The target was the elongation factor G-binding protein C-terminal treble-clef zinc-finger domain-containing protein, or a domain of it.

Target sequence: MHPISDARIRASFVNASVRERKELTLPDLDAVAWDDIDFLGWRDRKLPNVGYVVAEIDGEPVGVLLRRAEGSVRSRPQCSWCEDVHLPNEVVFFIAKRAGKAGRDGNTVGTLVCSAFECSVNARKRPATAYIGFDVEAARRQRIETLHERVDAFVRRVLGDA

Starting nanobody, numbered sequentially: DVQLVESGGGLVQPGGSLRLSCVASGFTFSEYTMGWVRQAPGKGLEWVSDIFDDGIELYADSVKGRFAISRDNAKNTLYLQMNRLKPEDTAVYYCARHSFEFLPDGVKRTTIAGQGTQVTVSS

This is the structural model for those sequences.
């Protein structure tokens, strides 16, 4: 992922107020491993139930403000984006307002995602297969491609493109 | 106008099962989080379960593993399968369209609910 400036990140948020965009806390952008991530995701340092995602949609950064929801999923939760199965993997159910009028009317989308947004790390882990001749690099590429598709699909649900 | 019409309630013995249905109209059903809340005699409203537009299901701890929420967007219908029912499950069950009020550090469910259907679990 190409590096994104503080100002571009703040301006990219489609479901946040002007005040929320100004006041959100950013990660240390100089410490981000931009070449090793497929999206920028982080938890607010002050507000433990707040999260953020910035993804590239059609060549442009799009930011989404997230809030944690209470409740328990039916089964052991798995991240909807990277689908990591390694234990322990903590996932959090986040809710985002839809952009525009739908969000003003109270419409939301939800997603299960890794609690620290470590999906790009998880997608790059060595596959758990043990047989000789398995194409490890093809499997990694497929997981990374799936991650991109899932993040893209989530952000487009927030935008209301479907 | 938003309308939510519940059905499927009744009297059942402990350990029994019931399936609640809710037919929705007046809004684009597929775009909203739907759910169930209940009110036991002499108590306030208790959240039971949600199902999101992508099919993610959330449950209160008191019903997890016994209840199963589902939706059929083509029929604008929400379901609640209730298994291994206990006397404590006795309540009026309301079909709900949930919205979320965003707080500085979290969310609060806000609810438009139907008329309710009585579920009684008794010997």

All structures and binding changes here were predicted by a model, and none was measured.

## Mutant 1

Tyr32His, Glu57Thr and Pro104Phe together were computed to be unfavorable. In the starting binder, Tyr32 lay against target Asn107, while Glu57 and Pro104 only grazed the surface. The mutant could not be placed reliably, leaving the cause unclear, and the starting design remained the parent.

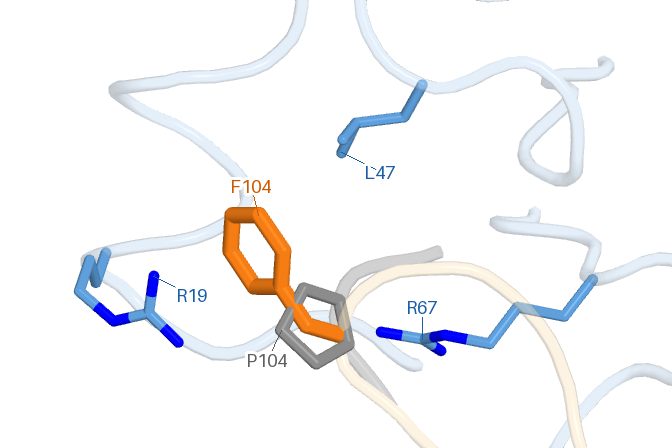
Pro104Phe, with the old side chain gray, the new one orange, and target Arg19, Leu47 and Arg67 blue. In every panel, a dashed line is a polar contact in that particular model; the text goes by what most predictions agree on, which may be fewer bonds.

## Mutant 2

Phe102Tyr gave a predicted gain and was carried forward. The phenylalanine had rested on target Arg67, Ile95, Ala96 and Lys97. Tyrosine packed against Leu65, Arg67 and Lys97, and hydrogen-bonded to Asn15 and the backbones of Leu65 and Lys97. Its hydroxyl probably helped by reaching polar groups around the ring.

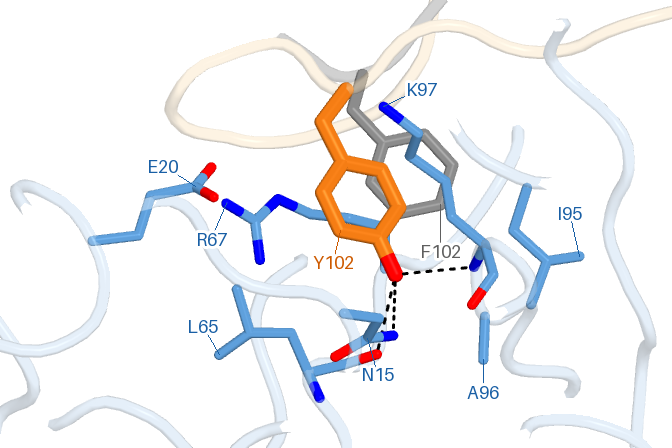
Phe102Tyr among target Asn15, Leu65, Arg67, Ile95 and Lys97.

## Mutant 3

With Tyr32Arg, Asp54Glu and Ile56Phe, the nanobody was more likely to bind, by the model, and became the parent. Arg32 stayed against target Asn107. The longer Glu54 reached target Val109 and the Gly110 backbone while forming a salt bridge with Arg157. Phe56 kept target Phe93 and exchanged Leu112 for Ser80, Gly110 and Thr111. Broader packing may have helped, though no mutation was isolated.

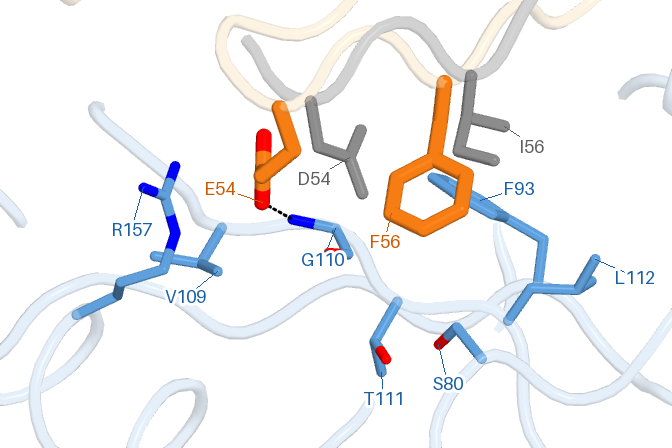
Ile56Phe and Asp54Glu beside target Ser80, Phe93, Gly110 and Arg157.

## Mutant 4

Phe100Pro, Tyr102His and Leu103Gln brought a large predicted loss, with no dependable pose. In the parent, Phe100 covered target Ile95 and Thr108 and shared a backbone hydrogen bond with target Gly106, while the Leu103 backbone bonded to target Arg67. Proline may have distorted this loop, but Tyr102 was lost as well.

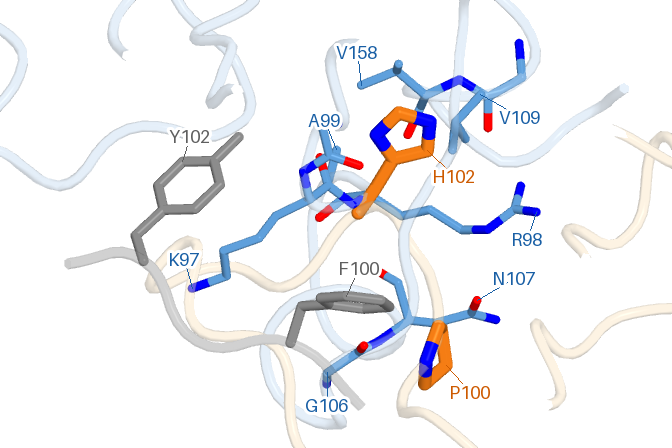
Tyr102His and Phe100Pro, overlaid on the parent's pose, near target Lys97, Arg98, Gly106 and Asn107.

## Mutant 5

Leu58Ile, Tyr102Leu and Gly106Val were computed to be strongly unfavorable. Ile58 retained target Phe93 and added Ser72, but Leu102 lacked the tyrosine's hydrogen bonds and Val106 found no stable partner. Binder Asp105 also slipped off target Leu47 and Pro48, suggesting a disturbance along the loop.

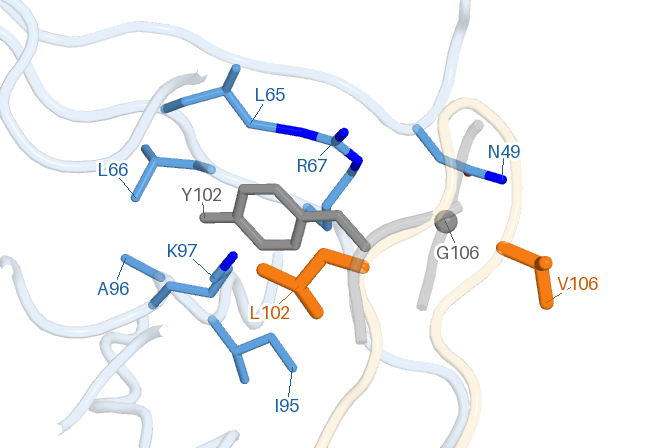
Tyr102Leu and Gly106Val with target Asn49, Leu65, Arg67 and Lys97.

## Mutant 6

Phe52Leu, Glu54Arg and Pro104Leu left the nanobody far less likely to bind, by the model. Phe52 had covered target Phe93, Ile95 and Gly110, and Glu54 had paired with target Arg157. Lost aromatic packing and charge repulsion were plausible causes, but there was no reliable pose to check.

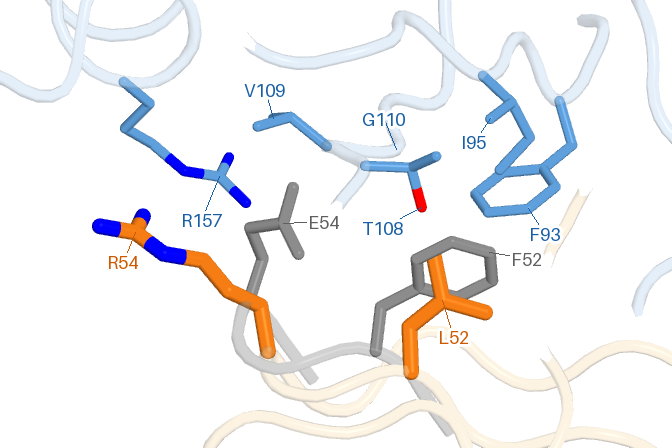
Glu54Arg and Phe52Leu near target Phe93, Ile95, Gly110 and Arg157.

## Mutant 7

A large predicted loss followed Leu58Tyr, Tyr102Trp and Arg109Phe. The parent's Leu58 sat on target Phe93, Tyr102 was hydrogen-bonded in place, and Arg109 only brushed target Glu70. The bulky rings may have fitted poorly, although the complex was too uncertain to tell.

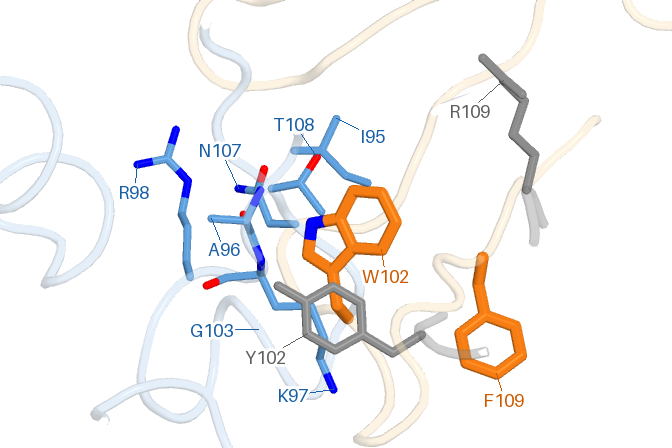
Tyr102Trp and Arg109Phe, overlaid on the parent's pose, near target Ile95, Lys97, Arg98 and Thr108.

## Mutant 8

Asp53Trp alone was computed to be strongly unfavorable. Aspartate had formed salt bridges with target Arg98 and Arg157, whereas tryptophan made no lasting contact. Its neighbors suffered too: Phe52 lost target Gly110, and Glu54 lost target Arg157. The large indole probably displaced this part of the binder.

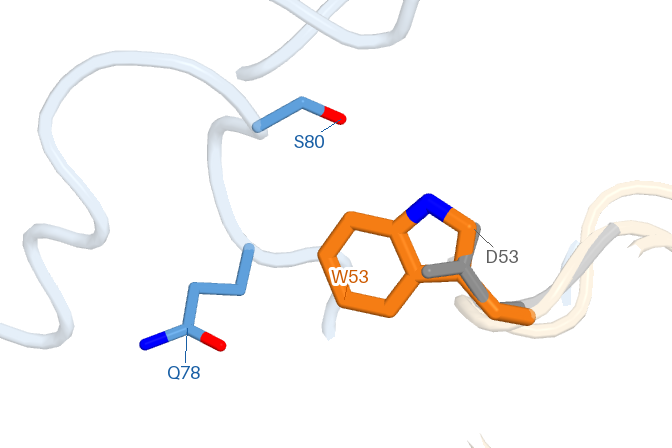
Asp53Trp, with the parent overlaid on the new pose, near target Gln78 and Ser80.

## Mutant 9

Glu54Asp, Tyr102Phe and Arg109Val produced a large predicted loss and no trustworthy pose. They shortened the acid facing target Arg157, removed the tyrosine hydroxyl and took away a positive charge near target Glu70. Since the first two merely restored starting residues, the old contacts did not explain so steep a fall.

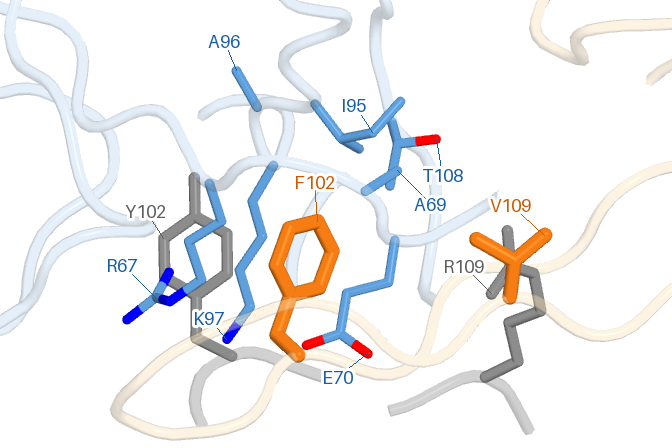
Tyr102Phe and Arg109Val with target Arg67, Glu70, Ile95 and Lys97.

## Mutant 10

Glu54Gly was computed to be roughly neutral, and the parent kept its glutamate. Glycine gave up the salt bridge to target Arg157, the hydrogen bond to Gly110 and the packing on Val109. Those contacts apparently added little net benefit, perhaps because burying a charge costs nearly as much as pairing it returns.

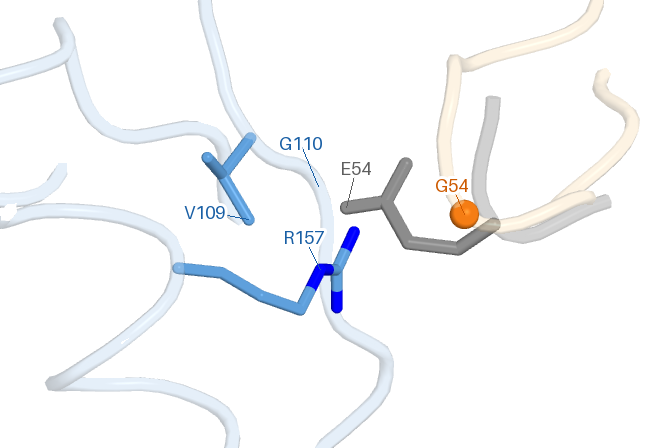
Glu54Gly beside target Val109, Gly110 and Arg157.

## Mutant 11

Asp53Thr, Tyr102Phe and Val107Leu yielded a predicted gain and a new parent. Thr53 surrendered the salt bridges to target Arg98 and Arg157. Phe102 lost the tyrosine's hydrogen bonds but packed across target Leu65, Arg67, Ile95, Ala96 and Lys97, while Leu107 added target Ala69 to its contacts with Arg67 and Ile95. Better nonpolar packing may have outweighed the polar losses. Tolerance of threonine also suggested that bulk had been the trouble with Trp53.

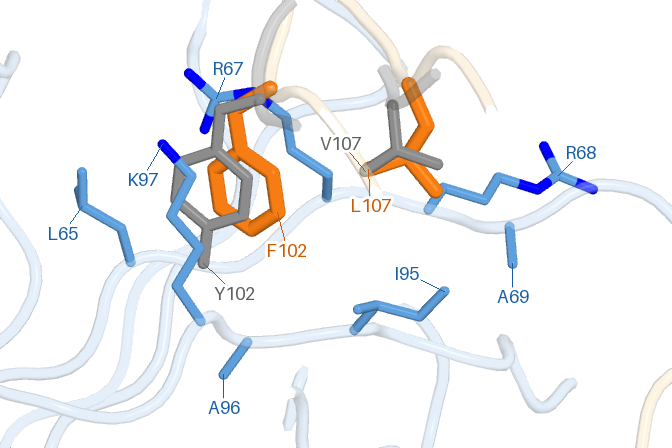
Tyr102Phe and Val107Leu among target Leu65, Arg67, Ala69 and Ile95.

## Mutant 12

By the model, Glu54Ser, Glu57Thr and Pro104Ser made binding far less likely. Ser54 lost the bonds to target Gly110 and Arg157, while positions 57 and 104 remained peripheral. Binder Phe52, Phe100 and Phe102 lost target Gly110, Thr108 and Leu65, respectively, though Phe102 picked up Thr108. Because glycine had been tolerated at 54, this altered packing seemed a likelier cause than the missing salt bridge.

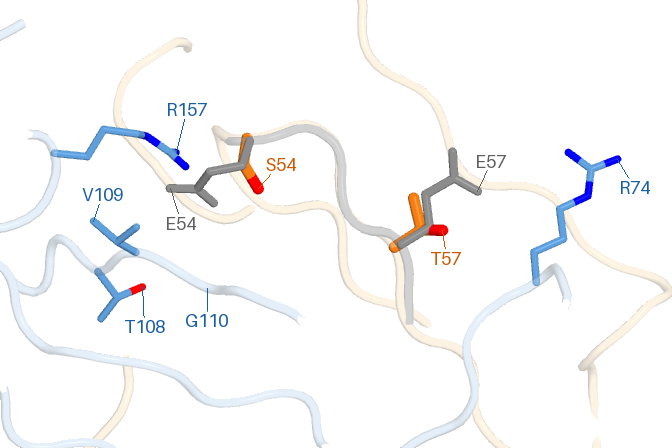
Glu54Ser and Glu57Thr with target Arg74, Gly110 and Arg157.

## Mutant 13

Thr53Gln, Phe56Glu and Phe102Trp were computed to be highly unfavorable. Gln53 gained a hydrogen bond to the target's Thr108 backbone, and Trp102 traded target Leu65 for Thr108. Where Phe56 had spanned target Ser80, Phe93, Gly110, Thr111 and Leu112, glutamate touched only Phe93. A charge probably suited that uncharged patch poorly, although its effect was not isolated.

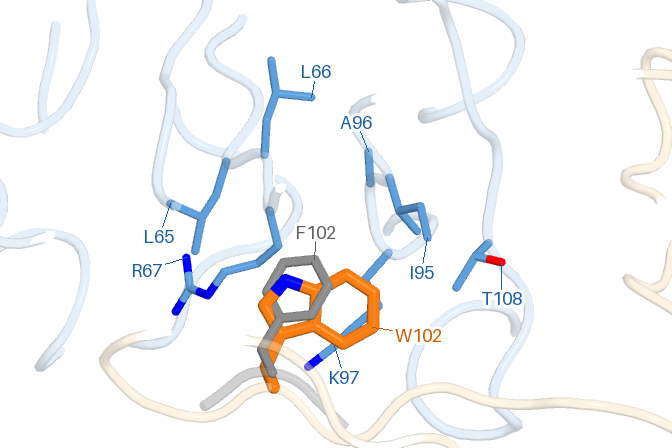
Phe102Trp among target Leu65, Arg67, Ile95, Lys97 and Thr108.

## Mutant 14

Tyr59Glu left predicted binding essentially unchanged and was not kept. Both residues packed against target Arg74 and made a main-chain hydrogen bond with Ser72, which needs no particular side chain. Binder Glu57 gained a backbone bond to Arg74 as binder Asp61 lost its bond to Ser72, possibly an even exchange.

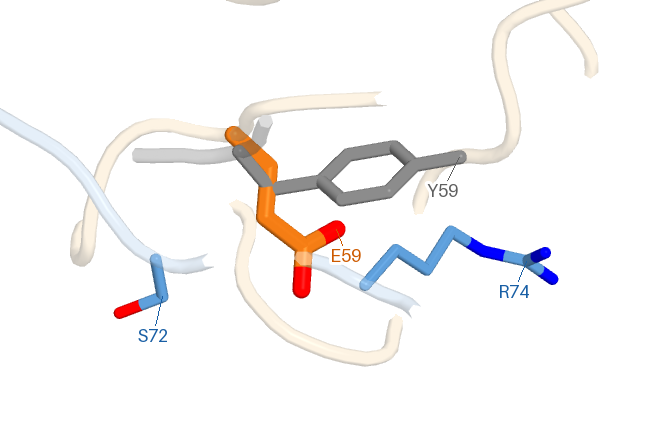
Tyr59Glu beside target Ser72 and Arg74.

## Mutant 15

Combining Tyr59Asn, Phe102Leu and Pro104Leu caused a large predicted loss. Asn59 kept its bond to target Ser72 but left Arg74, and Leu102 retained only target Arg67 and Lys97. New contacts from Leu104 to target Leu47 and Arg67 did not rescue the mutant. As in mutant 5, leucine seemed a poor substitute for a ring at 102.

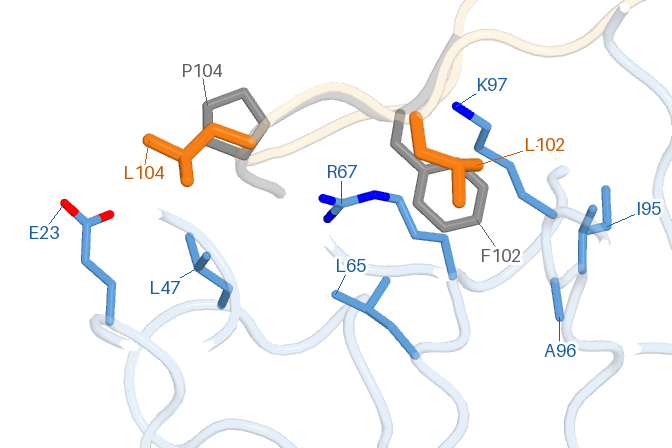
Phe102Leu and Pro104Leu with target Leu47, Leu65, Arg67 and Lys97.

## Mutant 16

With Asp105Tyr alone, the nanobody was less likely to bind, by the model. Aspartate had nestled against target Leu47, Pro48 and Asn49, hydrogen-bonding to the Asn49 backbone. Tyrosine kept only the bond from its own backbone to Asn49, suggesting that this target loop preferred a short polar side chain.

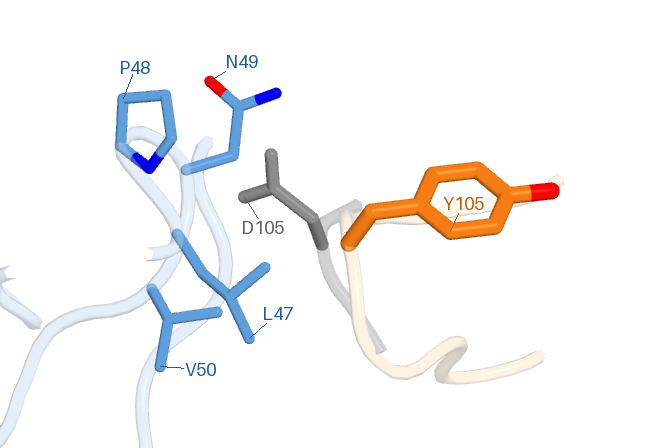
Asp105Tyr beside target Leu47, Pro48, Asn49 and Val50.

## Mutant 17

Glu54Pro, Phe100Tyr and Arg109Lys were computed to be unfavorable. Pro54 still touched target Arg157 but lost the salt bridge and the bond to Gly110. Tyr100 preserved the packing on target Ile95 and Thr108, and Lys109 had no consistent partner. Binder Phe52 also lost target Gly110, but with contacts gained elsewhere, no single cause stood out.

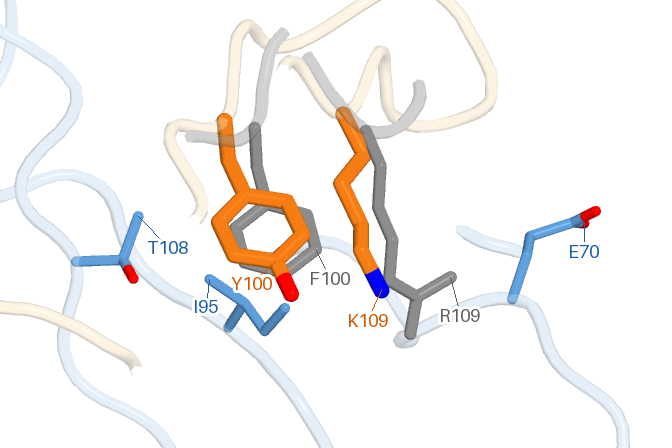
Phe100Tyr and Arg109Lys with target Glu70, Ile95 and Thr108.

## Mutant 18

Glu54Gly, Pro104Ile and Gly106His gave a large predicted loss, and the model could not settle on a complex. Glu54Gly had been neutral in an earlier parent, so suspicion fell on the other two. Binder Pro104 and Gly106 had only skimmed the target near Arg67, and may instead have maintained the loop's shape.

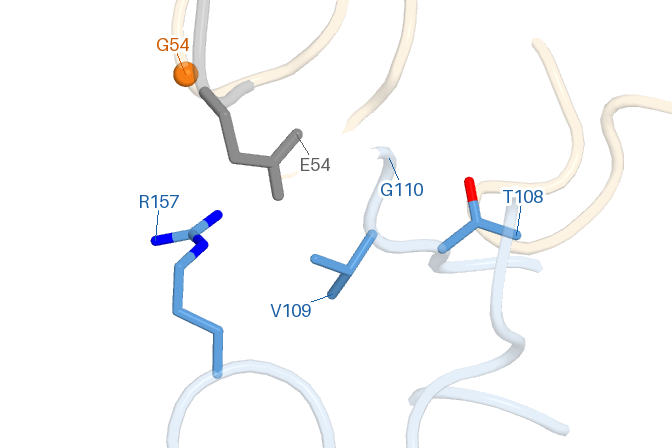
Glu54Gly, overlaid on the parent's pose, near target Thr108, Val109, Gly110 and Arg157.

## The final design and the target's preferences

Mutant 11 was the best overall, carrying Tyr32Arg, Asp53Thr, Asp54Glu, Ile56Phe and Val107Leu. It represented a large predicted gain over the start, with moderate confidence in the modelled interface.

Final sequence: DVQLVESGGGLVQPGGSLRLSCVASGFTFSERTMGWVRQAPGKGLEWVSDIFTEGFELYADSVKGRFAISRDNAKNTLYLQMNRLKPEDTAVYYCARHSFEFLPDGLKRTTIAGQGTQVTVSS

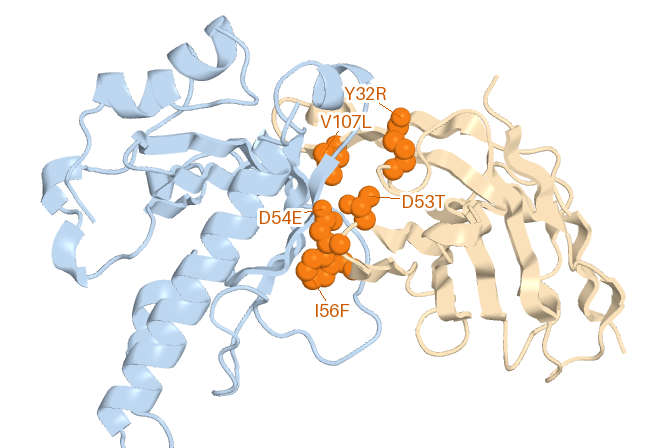
The final complex, with the target pale blue, the binder pale orange and side chains that differ from the start as orange spheres.

The predictions favored aromatic and aliphatic packing on the target's strands. Binder Phe52, Phe56 and Leu58 gathered around target Phe93, while binder Phe100, Phe102 and Leu107 surrounded target Ile95. Position 102 suited phenylalanine or tyrosine, with tyrosine ahead in the only direct comparison. At the edges, the model preferred binder Asp105 to tyrosine against target Asn49, and accepted a small aspartate or threonine at 53. Positions 54 and 59 each tolerated a very different residue.

The predictions argued most directly against bulky rings at binder positions 53 and 105. Other warnings came only from combined mutations: leucine, histidine or tryptophan at 102, an acid at 56, and any tested replacement of the binder's Pro104 or Gly106.